Side-chain changes in a minibinder for the thioesterase YigI

The target was the medium/long-chain acyl-CoA thioesterase YigI from Burkholderiales: MTLEHNESLSVKNPYLEWMGMTLKEWSPGYAEMHLPVSKRLGNRTGRVHGGVICTLLDSVSGYSGLYAPPGSPELHSLTLSLTTNFLDSRDGKVLVGKGYVERKGRSVFFTRAEVWVDDDLLVATAVGTFKYIRQR

The starting design was a minibinder of 68 residues: SMASLKRMLAGRQSELEQVEAVLAELYRMRAEGTDMDPEELQDKIDVQEVAVEVTRGSVEETEARVAQ

Backbone model:
Amino acid sequence: MTLEHNESLSVKNPYLEWMGMTLKEWSPGYAEMHLPVSKRLGNRTGRVHGGVICTLLDSVSGYSGLYAPPGSPELHSLTLSLTTNFLDSRDGKVLVGKGYVERKGRSVFFTRAEVWVDDDLLVATAVGTFKYIRQR
Amino acid sequence: SMASLKRMLAGRQSELEQVEAVLAELYRMRAEGTDMDPEELQDKIDVQEVAVEVTRGSVEETEARVAQ
Repeated sequence: MTLEHNESLSVKNPYLEWMGMTLKEWSPGYAEMHLPVSKRLGNRTGRVHGGVICTLLDSVSGYSGLYAPPGSPELHSLTLSLTTNFLDSRDGKVLVGKGYVERKGRSVFFTRAEVWVDDDLLVATAVGTFKYIRQR
Repeated sequence: SMASLKRMLAGRQSELEQVEAVLAELYRMRAEGTDMDPEELQDKIDVQEVAVEVTRGSVEETEARVAQ
């Protein structure tokens, strides 16, 4: 019942953990990640680096297709493509990424994603294509 | 909000244009020839055709929400 135990929602990725990204919600076909804004994430002008926003889009997109129930083997994928649009920018406290599976085949899945500042300003969107892989 | 929906629609429309451009390039490669294995090229085309269809559906869904 309590799927809200955030420790089971660890991203288990050193790069994403270093950035401060946390997996807030994860269910079949959906992932939501939060990334607190910090100085480390800024570009030369102090605004959040576009690459950081791309990482968040890629991460929530991939996770949206990788949900595995507790006790099941982990699923893994490779990004085949991620098409992004930067629509706006604003200072804020947290970036919220939302990823959705739009279609899922046997070996490939297709996604859309969004990044919001403080959950009220849409700053970027993406569509993605991912390939399931086996990991040893 | 309506403002957020309109921004989302613009993003989806741009995404559609971009995925369509990639598909057009794949078709050009097939028509003009390429060093890529023909089976590999056809697989990429098949995947990209689905990506366009999915993205077009997302645009249509968002258009409907804006029109409400």

The site lay mostly across the target's beta strands. Helix 1 of the binder ran from target W116 and L122, past T125 and V127, to the polar residues T83 and N85. Helix 2 gathered around target F110, near the charged E102, R103 and R112. Every target residue named here is numbered 80 or above, so lower numbers belong to the binder. All structures and binding outcomes were computed predictions, not measurements.

Trial 1 made S4N+E61R in the starting design, and the pair was predicted to boost binding greatly. S4 had touched only target W116, whereas asparagine also reached L122 and hydrogen-bonded to the backbone of D120 and L122. E61 had lacked a steady partner, whereas arginine formed a salt bridge with target E102, despite lying near the positive R112. Binder R12 lost its salt bridge to E114. Either mutation could have supplied the gain, and both were carried forward in what became the current lead.

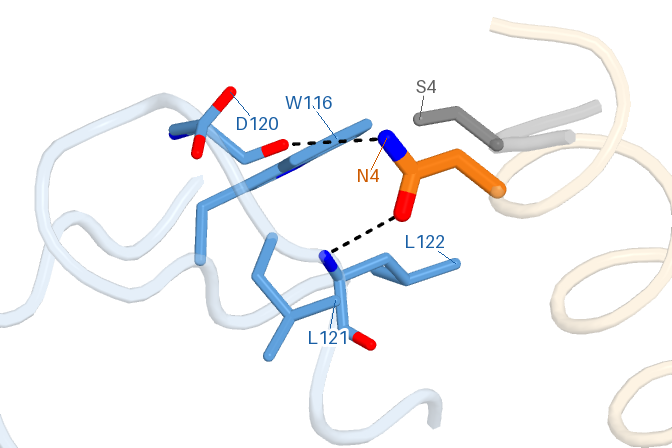
Binder mutation S4N beside target W116, D120 and L122, with the old side chain gray, the new one orange and target residues blue. Here and below, any dashes link polar atoms that lie close in one sampled model; the text counts only contacts that most of the models share.

In trial 2, T55V left predicted binding about the same. Threonine had only grazed target V127, and the similarly shaped but nonpolar valine rested against it. Binder E15 meanwhile lost packing with T83 and T125, which may have offset the new contact. T55 was retained.

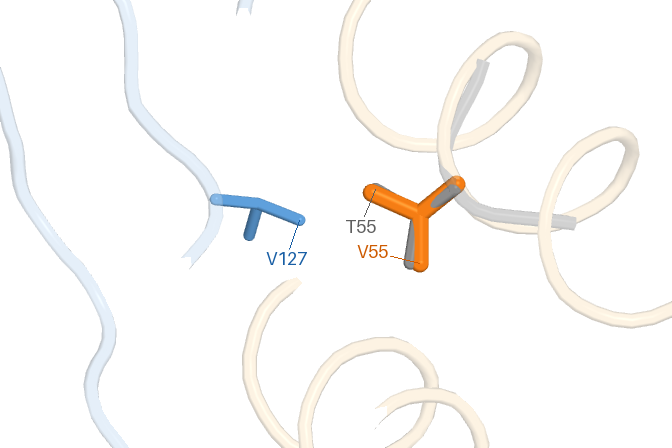
T55V on the binder, next to target V127.

Trial 3 tested R7V, which was predicted to diminish binding severely. In the current lead, R7 lay against target L87 and formed a salt bridge with D88, both in a loop. The variant could not be placed reliably on the target, but valine probably lacked both the reach and the charge that this loop favored.

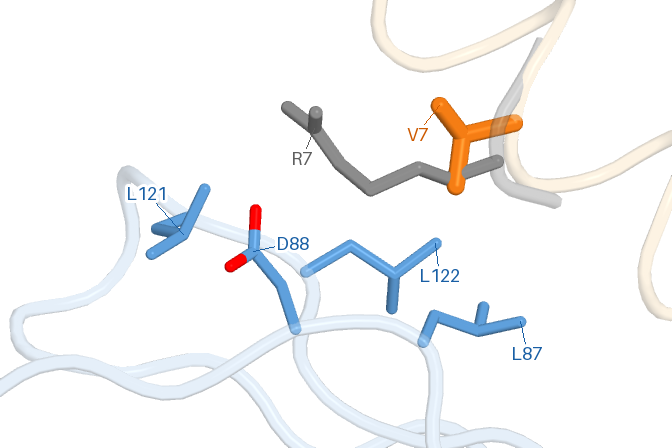
R7V with target L87, D88, L121 and L122.

E15R, in trial 4, was also predicted to diminish binding greatly. The glutamate had fitted among target T83, T125, A126 and V127, hydrogen-bonding to T125 and the backbone of A126. No dependable bound structure emerged for the variant. A longer side chain of opposite charge may have been hard to accommodate so close to the strands.

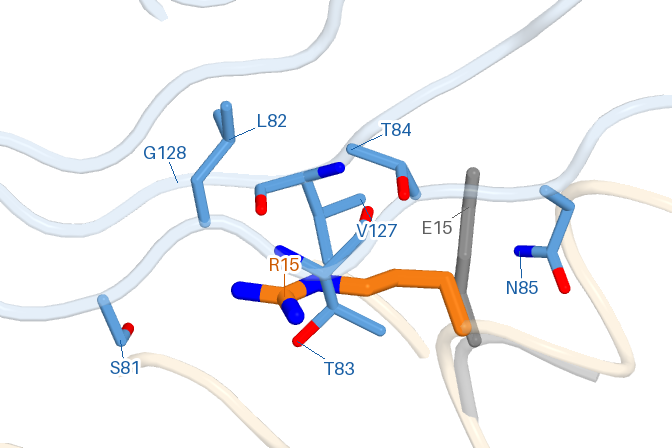
E15R laid onto the earlier design's pose, near target T83, N85 and V127.

Trial 5 introduced S58I and was predicted to boost binding by a wide margin. The small serine on helix 2 had scarcely reached target R112. Isoleucine pressed against both E102 and R112, and binder M8 gained contact with E114. Charged side chains have hydrocarbon stems, which plausibly gave isoleucine a nonpolar surface to cover. S58I joined the current lead.

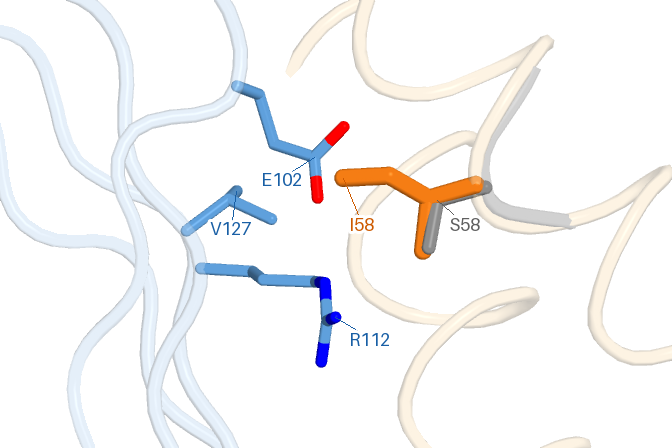
S58I beside target E102, R112 and V127.

In trial 6, R12F was predicted to boost binding. Arginine had hydrogen-bonded to the backbone of target A113 and A126, but it also held a positive charge near R112. Phenylalanine kept the packing with R112 and T125 and extended it to V127, while binder E15 left V127 and gained a hydrogen bond to the backbone of N85. Less repulsion and broader packing apparently outweighed the lost bonds, and the mutation was carried forward.

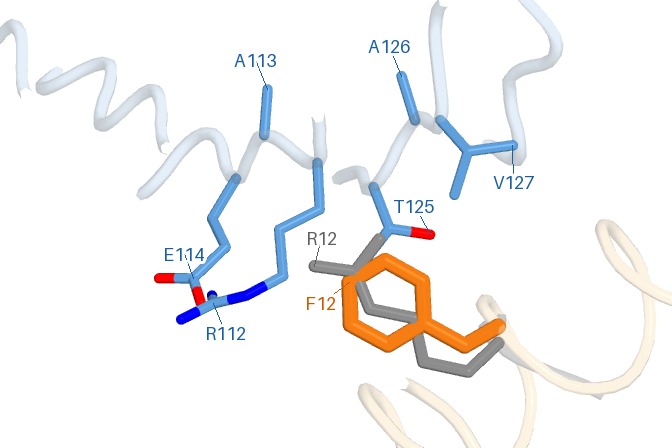
R12F among target R112, E114, T125 and V127.

Trial 7 combined F12L+Q18N, a pair predicted to diminish binding sharply. Leucine lost the ring's contact with target R112 and only brushed T125 and V127, whereas asparagine touched T83 as glutamine had. The contacts pointed toward position 12 as the cause, although neither mutation was tested alone.

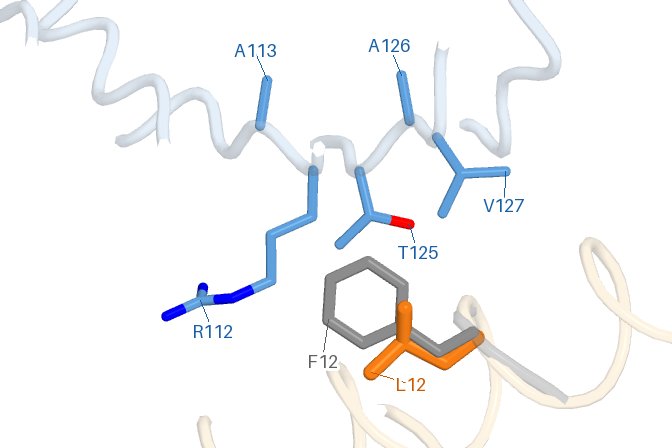
F12L with target R112, T125 and V127.

E15D was predicted to diminish binding in trial 8. Aspartate, which has the same charge on a shorter chain, still touched target T83 and hydrogen-bonded to N85, and it picked up V127. It lost T125, A126 and the bond to the N85 backbone. The shorter chain may have left the charged group in a less well satisfied position.

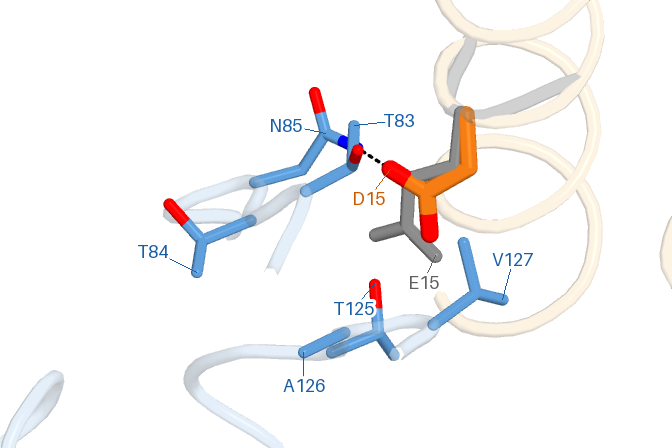
E15D beside target T83, N85, T125 and V127.

With F12Y, trial 9 produced no appreciable change in predicted binding. Tyrosine preserved the ring's contacts with target R112, T125 and V127 and added a hydrogen bond to E114, while binder M8 reached W116. A new hydrogen bond often just replaces one made with water, which could explain the lack of benefit. The current lead kept F12.

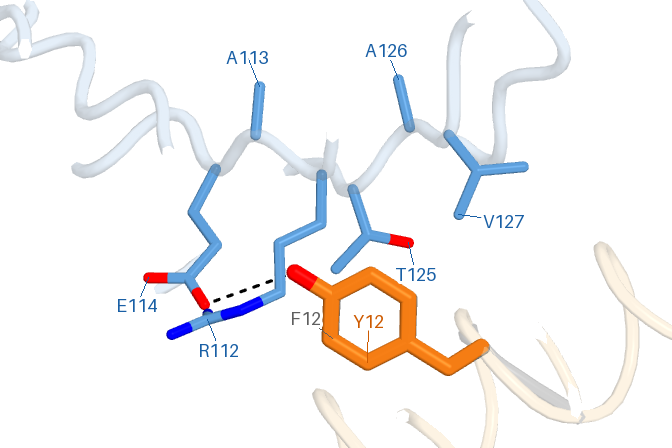
F12Y among target R112, E114, T125 and V127.

Trial 10 tested A51L, and predicted binding again held level. Alanine had touched only target F110. Leucine also reached V127 and T129, and binder V19 and V47 gained contacts with T83 and T129, respectively. There was evidently room for a larger side chain, but the contacts did not explain why filling it brought no gain. A51 stayed.

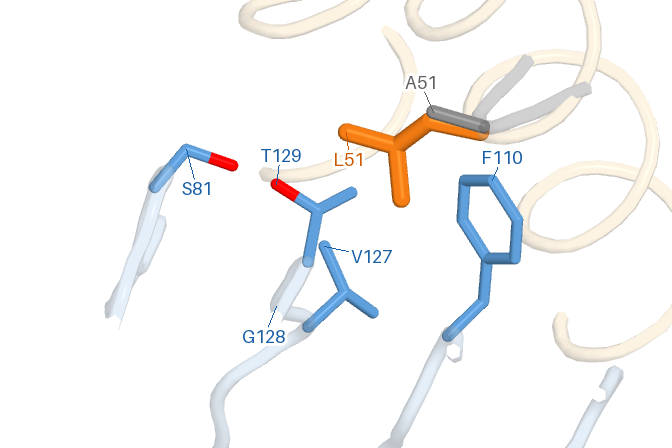
A51L near target F110, V127 and T129.

V47F, the mutation in trial 11, was predicted to diminish binding. Valine had rested on target F110, and phenylalanine spread further to L80, V108 and T129. On the other helix, E15 gained packing with target N85, but the backbone of G11 lost its hydrogen bond to that residue. The bulky ring may have shifted the whole binder, at a cost greater than its local gains.

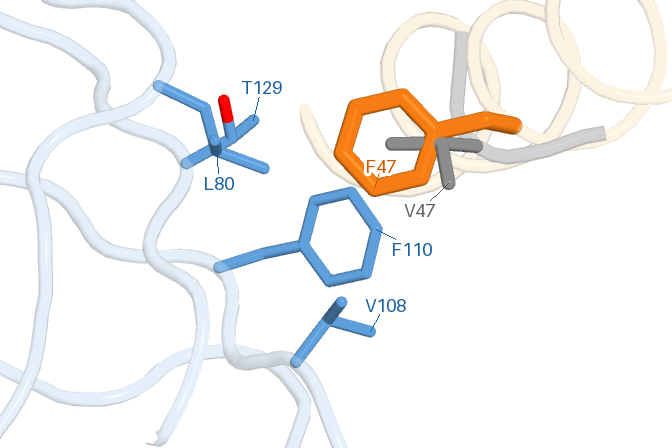
V47F with target L80, V108, F110 and T129.

In trial 12, M8I was predicted to diminish binding markedly. Methionine had spanned target E114 and L122, while isoleucine met only L122. Its neighbors suffered too: binder N4 lost its packing and backbone hydrogen bond with L122, and R7 came away from L87. Both side chains are hydrophobic, so the difference probably lay in shape, with flexible methionine fitting where a shorter, branched residue could not.

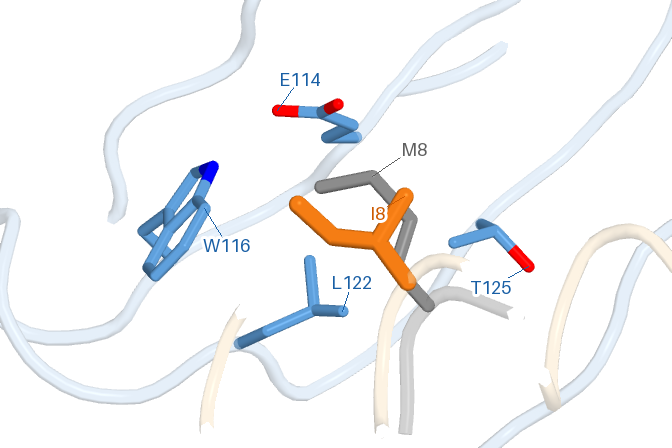
M8I beside target E114, W116, L122 and T125.

Trial 13 paired S14L+Q18H and made little difference to predicted binding. Leucine replaced the serine's hydrogen bond to target N85 with a packing contact, and histidine took over the glutamine's place against T83. Binder R7 gained L122, while G11 lost its backbone bond to N85, suggesting that this bond was not indispensable. Neither mutation was kept.

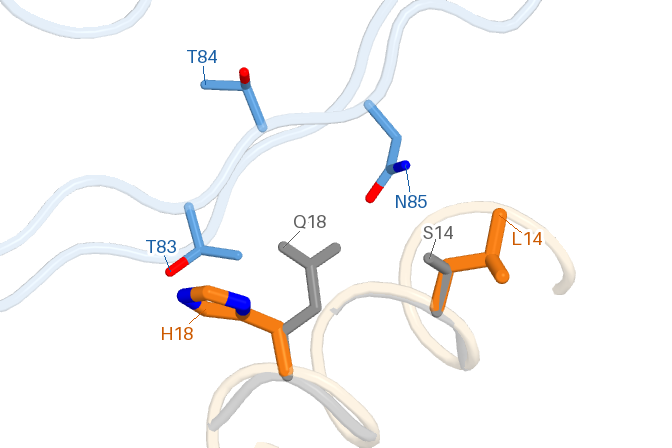
S14L+Q18H alongside target T83, T84 and N85.

Trial 14 made V54W, which was predicted to diminish binding drastically. Valine had nestled among target E102, R103 and F110, and with tryptophan the binder had no convincing placement. The large indole ring was probably too much for a space where helix 2 already lay close to the target.

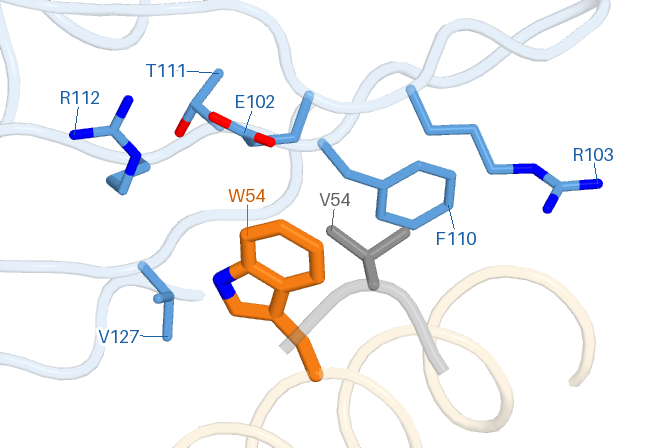
V54W near target E102, R103, F110 and R112.

V50Y+A51L followed in trial 15 and was predicted to diminish binding greatly. Both original residues had leaned on target F110, and the variant's position was too uncertain for new contacts to be assigned. Because A51L alone had been tolerated, the likely cause was the bulk of tyrosine, either by itself or crowded together with leucine.

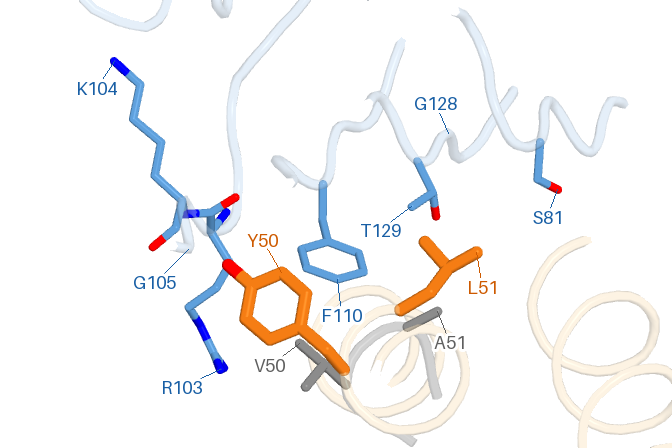
V50Y+A51L laid onto the earlier design's pose, near target R103, F110 and T129.

In trial 16, N4W was predicted to diminish binding steeply. Tryptophan still met target W116, but it lost the asparagine's packing with L122 and its hydrogen bonds to the backbone of D120 and L122. Binder G11 also lost its bond to N85, and new contacts by E15 and T55 did not compensate. A small amide, able both to donate and to accept hydrogen bonds, seemed to suit this stretch of backbone better than a large ring.

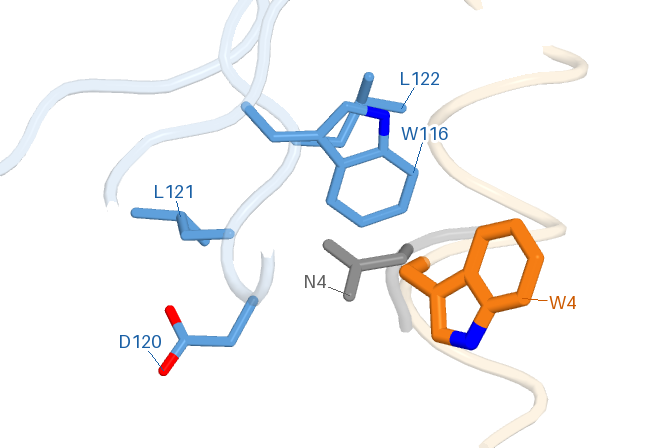
N4W with target W116, D120 and L122.

Trial 17 brought together E15T+V54E, which was predicted to diminish binding severely. Threonine touched target T83 and V127 and hydrogen-bonded to N85, but gave up T125 and A126. Glutamate at position 54 formed a salt bridge with R103, yet lost F110 and sat near the negative E102. That exchange looked unfavorable, although the share due to each mutation could not be separated.

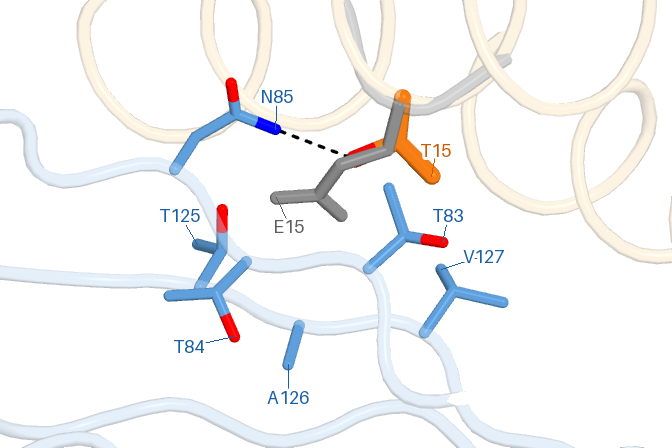
E15T beside target T83, N85, T125 and V127.

N4L+V54L, in trial 18, was likewise predicted to diminish binding by a large amount. Leucine at position 4 is close to asparagine in size, but its side chain cannot hydrogen-bond, and it retained only target W116. Leucine at position 54 kept R103 and F110 but lost E102. Contacts also rearranged along helix 1. The result agreed with earlier losses at both positions without isolating either.

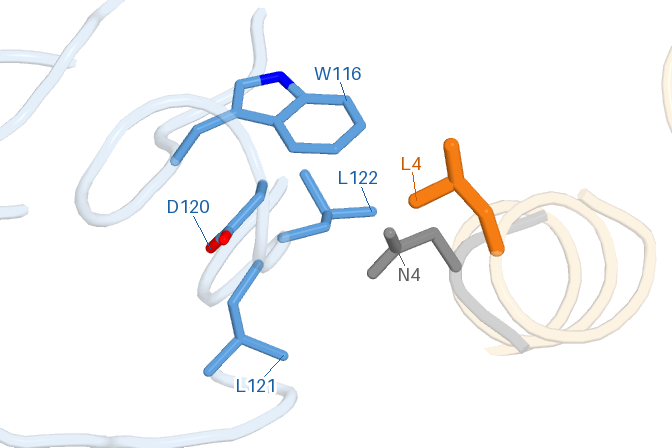
N4L with target W116, D120 and L122.

Trial 19 tested E15S, and predicted binding was essentially unchanged. Serine gave up target T125 and A126, but hydrogen-bonded to T83 and N85 and touched V127, while binder Q18 gained a hydrogen bond to N85. Lost reach alone therefore could not explain the earlier aspartate result. A small neutral hydroxyl may have found an alternative network that a short charged group could not use as well. E15 was retained.

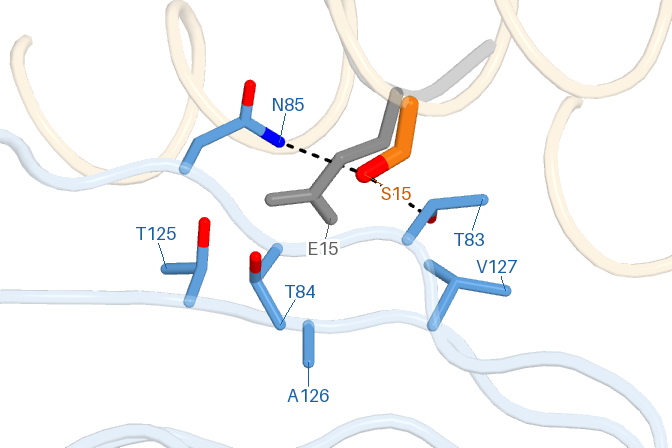
E15S beside target T83, N85, T125 and V127.

The best design overall came from trial 6 and carried S4N+R12F+S58I+E61R, which together were predicted to boost binding greatly over the start. Its sequence was: SMANLKRMLAGFQSELEQVEAVLAELYRMRAEGTDMDPEELQDKIDVQEVAVEVTRGIVERTEARVAQ

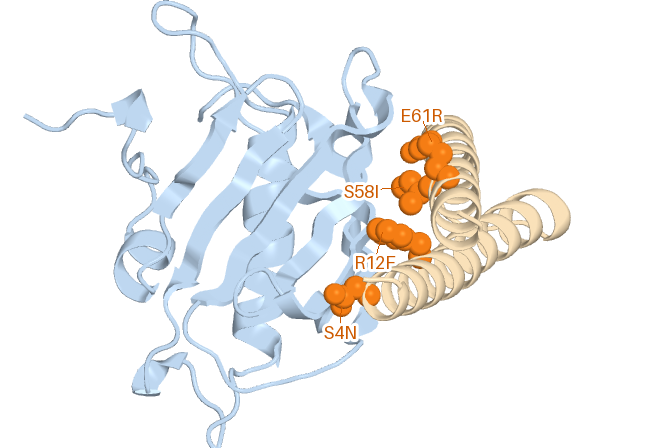
The whole final complex, with the target pale blue, the binder pale orange and the side chains that differ from the start as orange spheres.

On helix 1, the predictions favored asparagine at position 4 to hydrogen-bond with the target backbone at D120 and L122, arginine at 7 to pair with D88, and a flexible methionine at 8 against E114 and L122. Position 12 was best served by an aromatic ring, phenylalanine or tyrosine, over R112, T125 and V127. Glutamate or serine at 15 supplied hydrogen bonds around N85, while positions 14 and 18 tolerated a joint change to leucine and histidine.

On helix 2, they favored compact nonpolar residues at 47, 50 and 54 around target F110, with room for alanine or leucine at 51, and isoleucine at 58 against E102 and R112. Arginine at 61 paired with E102, though its contribution was never isolated. The changes to avoid were large aromatic rings at 4, 47 and 54, valine at 7, isoleucine at 8, and arginine or aspartate at 15. Paired mutations also cast doubt on tyrosine at 50, leucine at 4 or 12, and leucine or glutamate at 54. Across this surface, predicted binding depended more on the fit and chemistry of each side chain than on how much of the target it touched.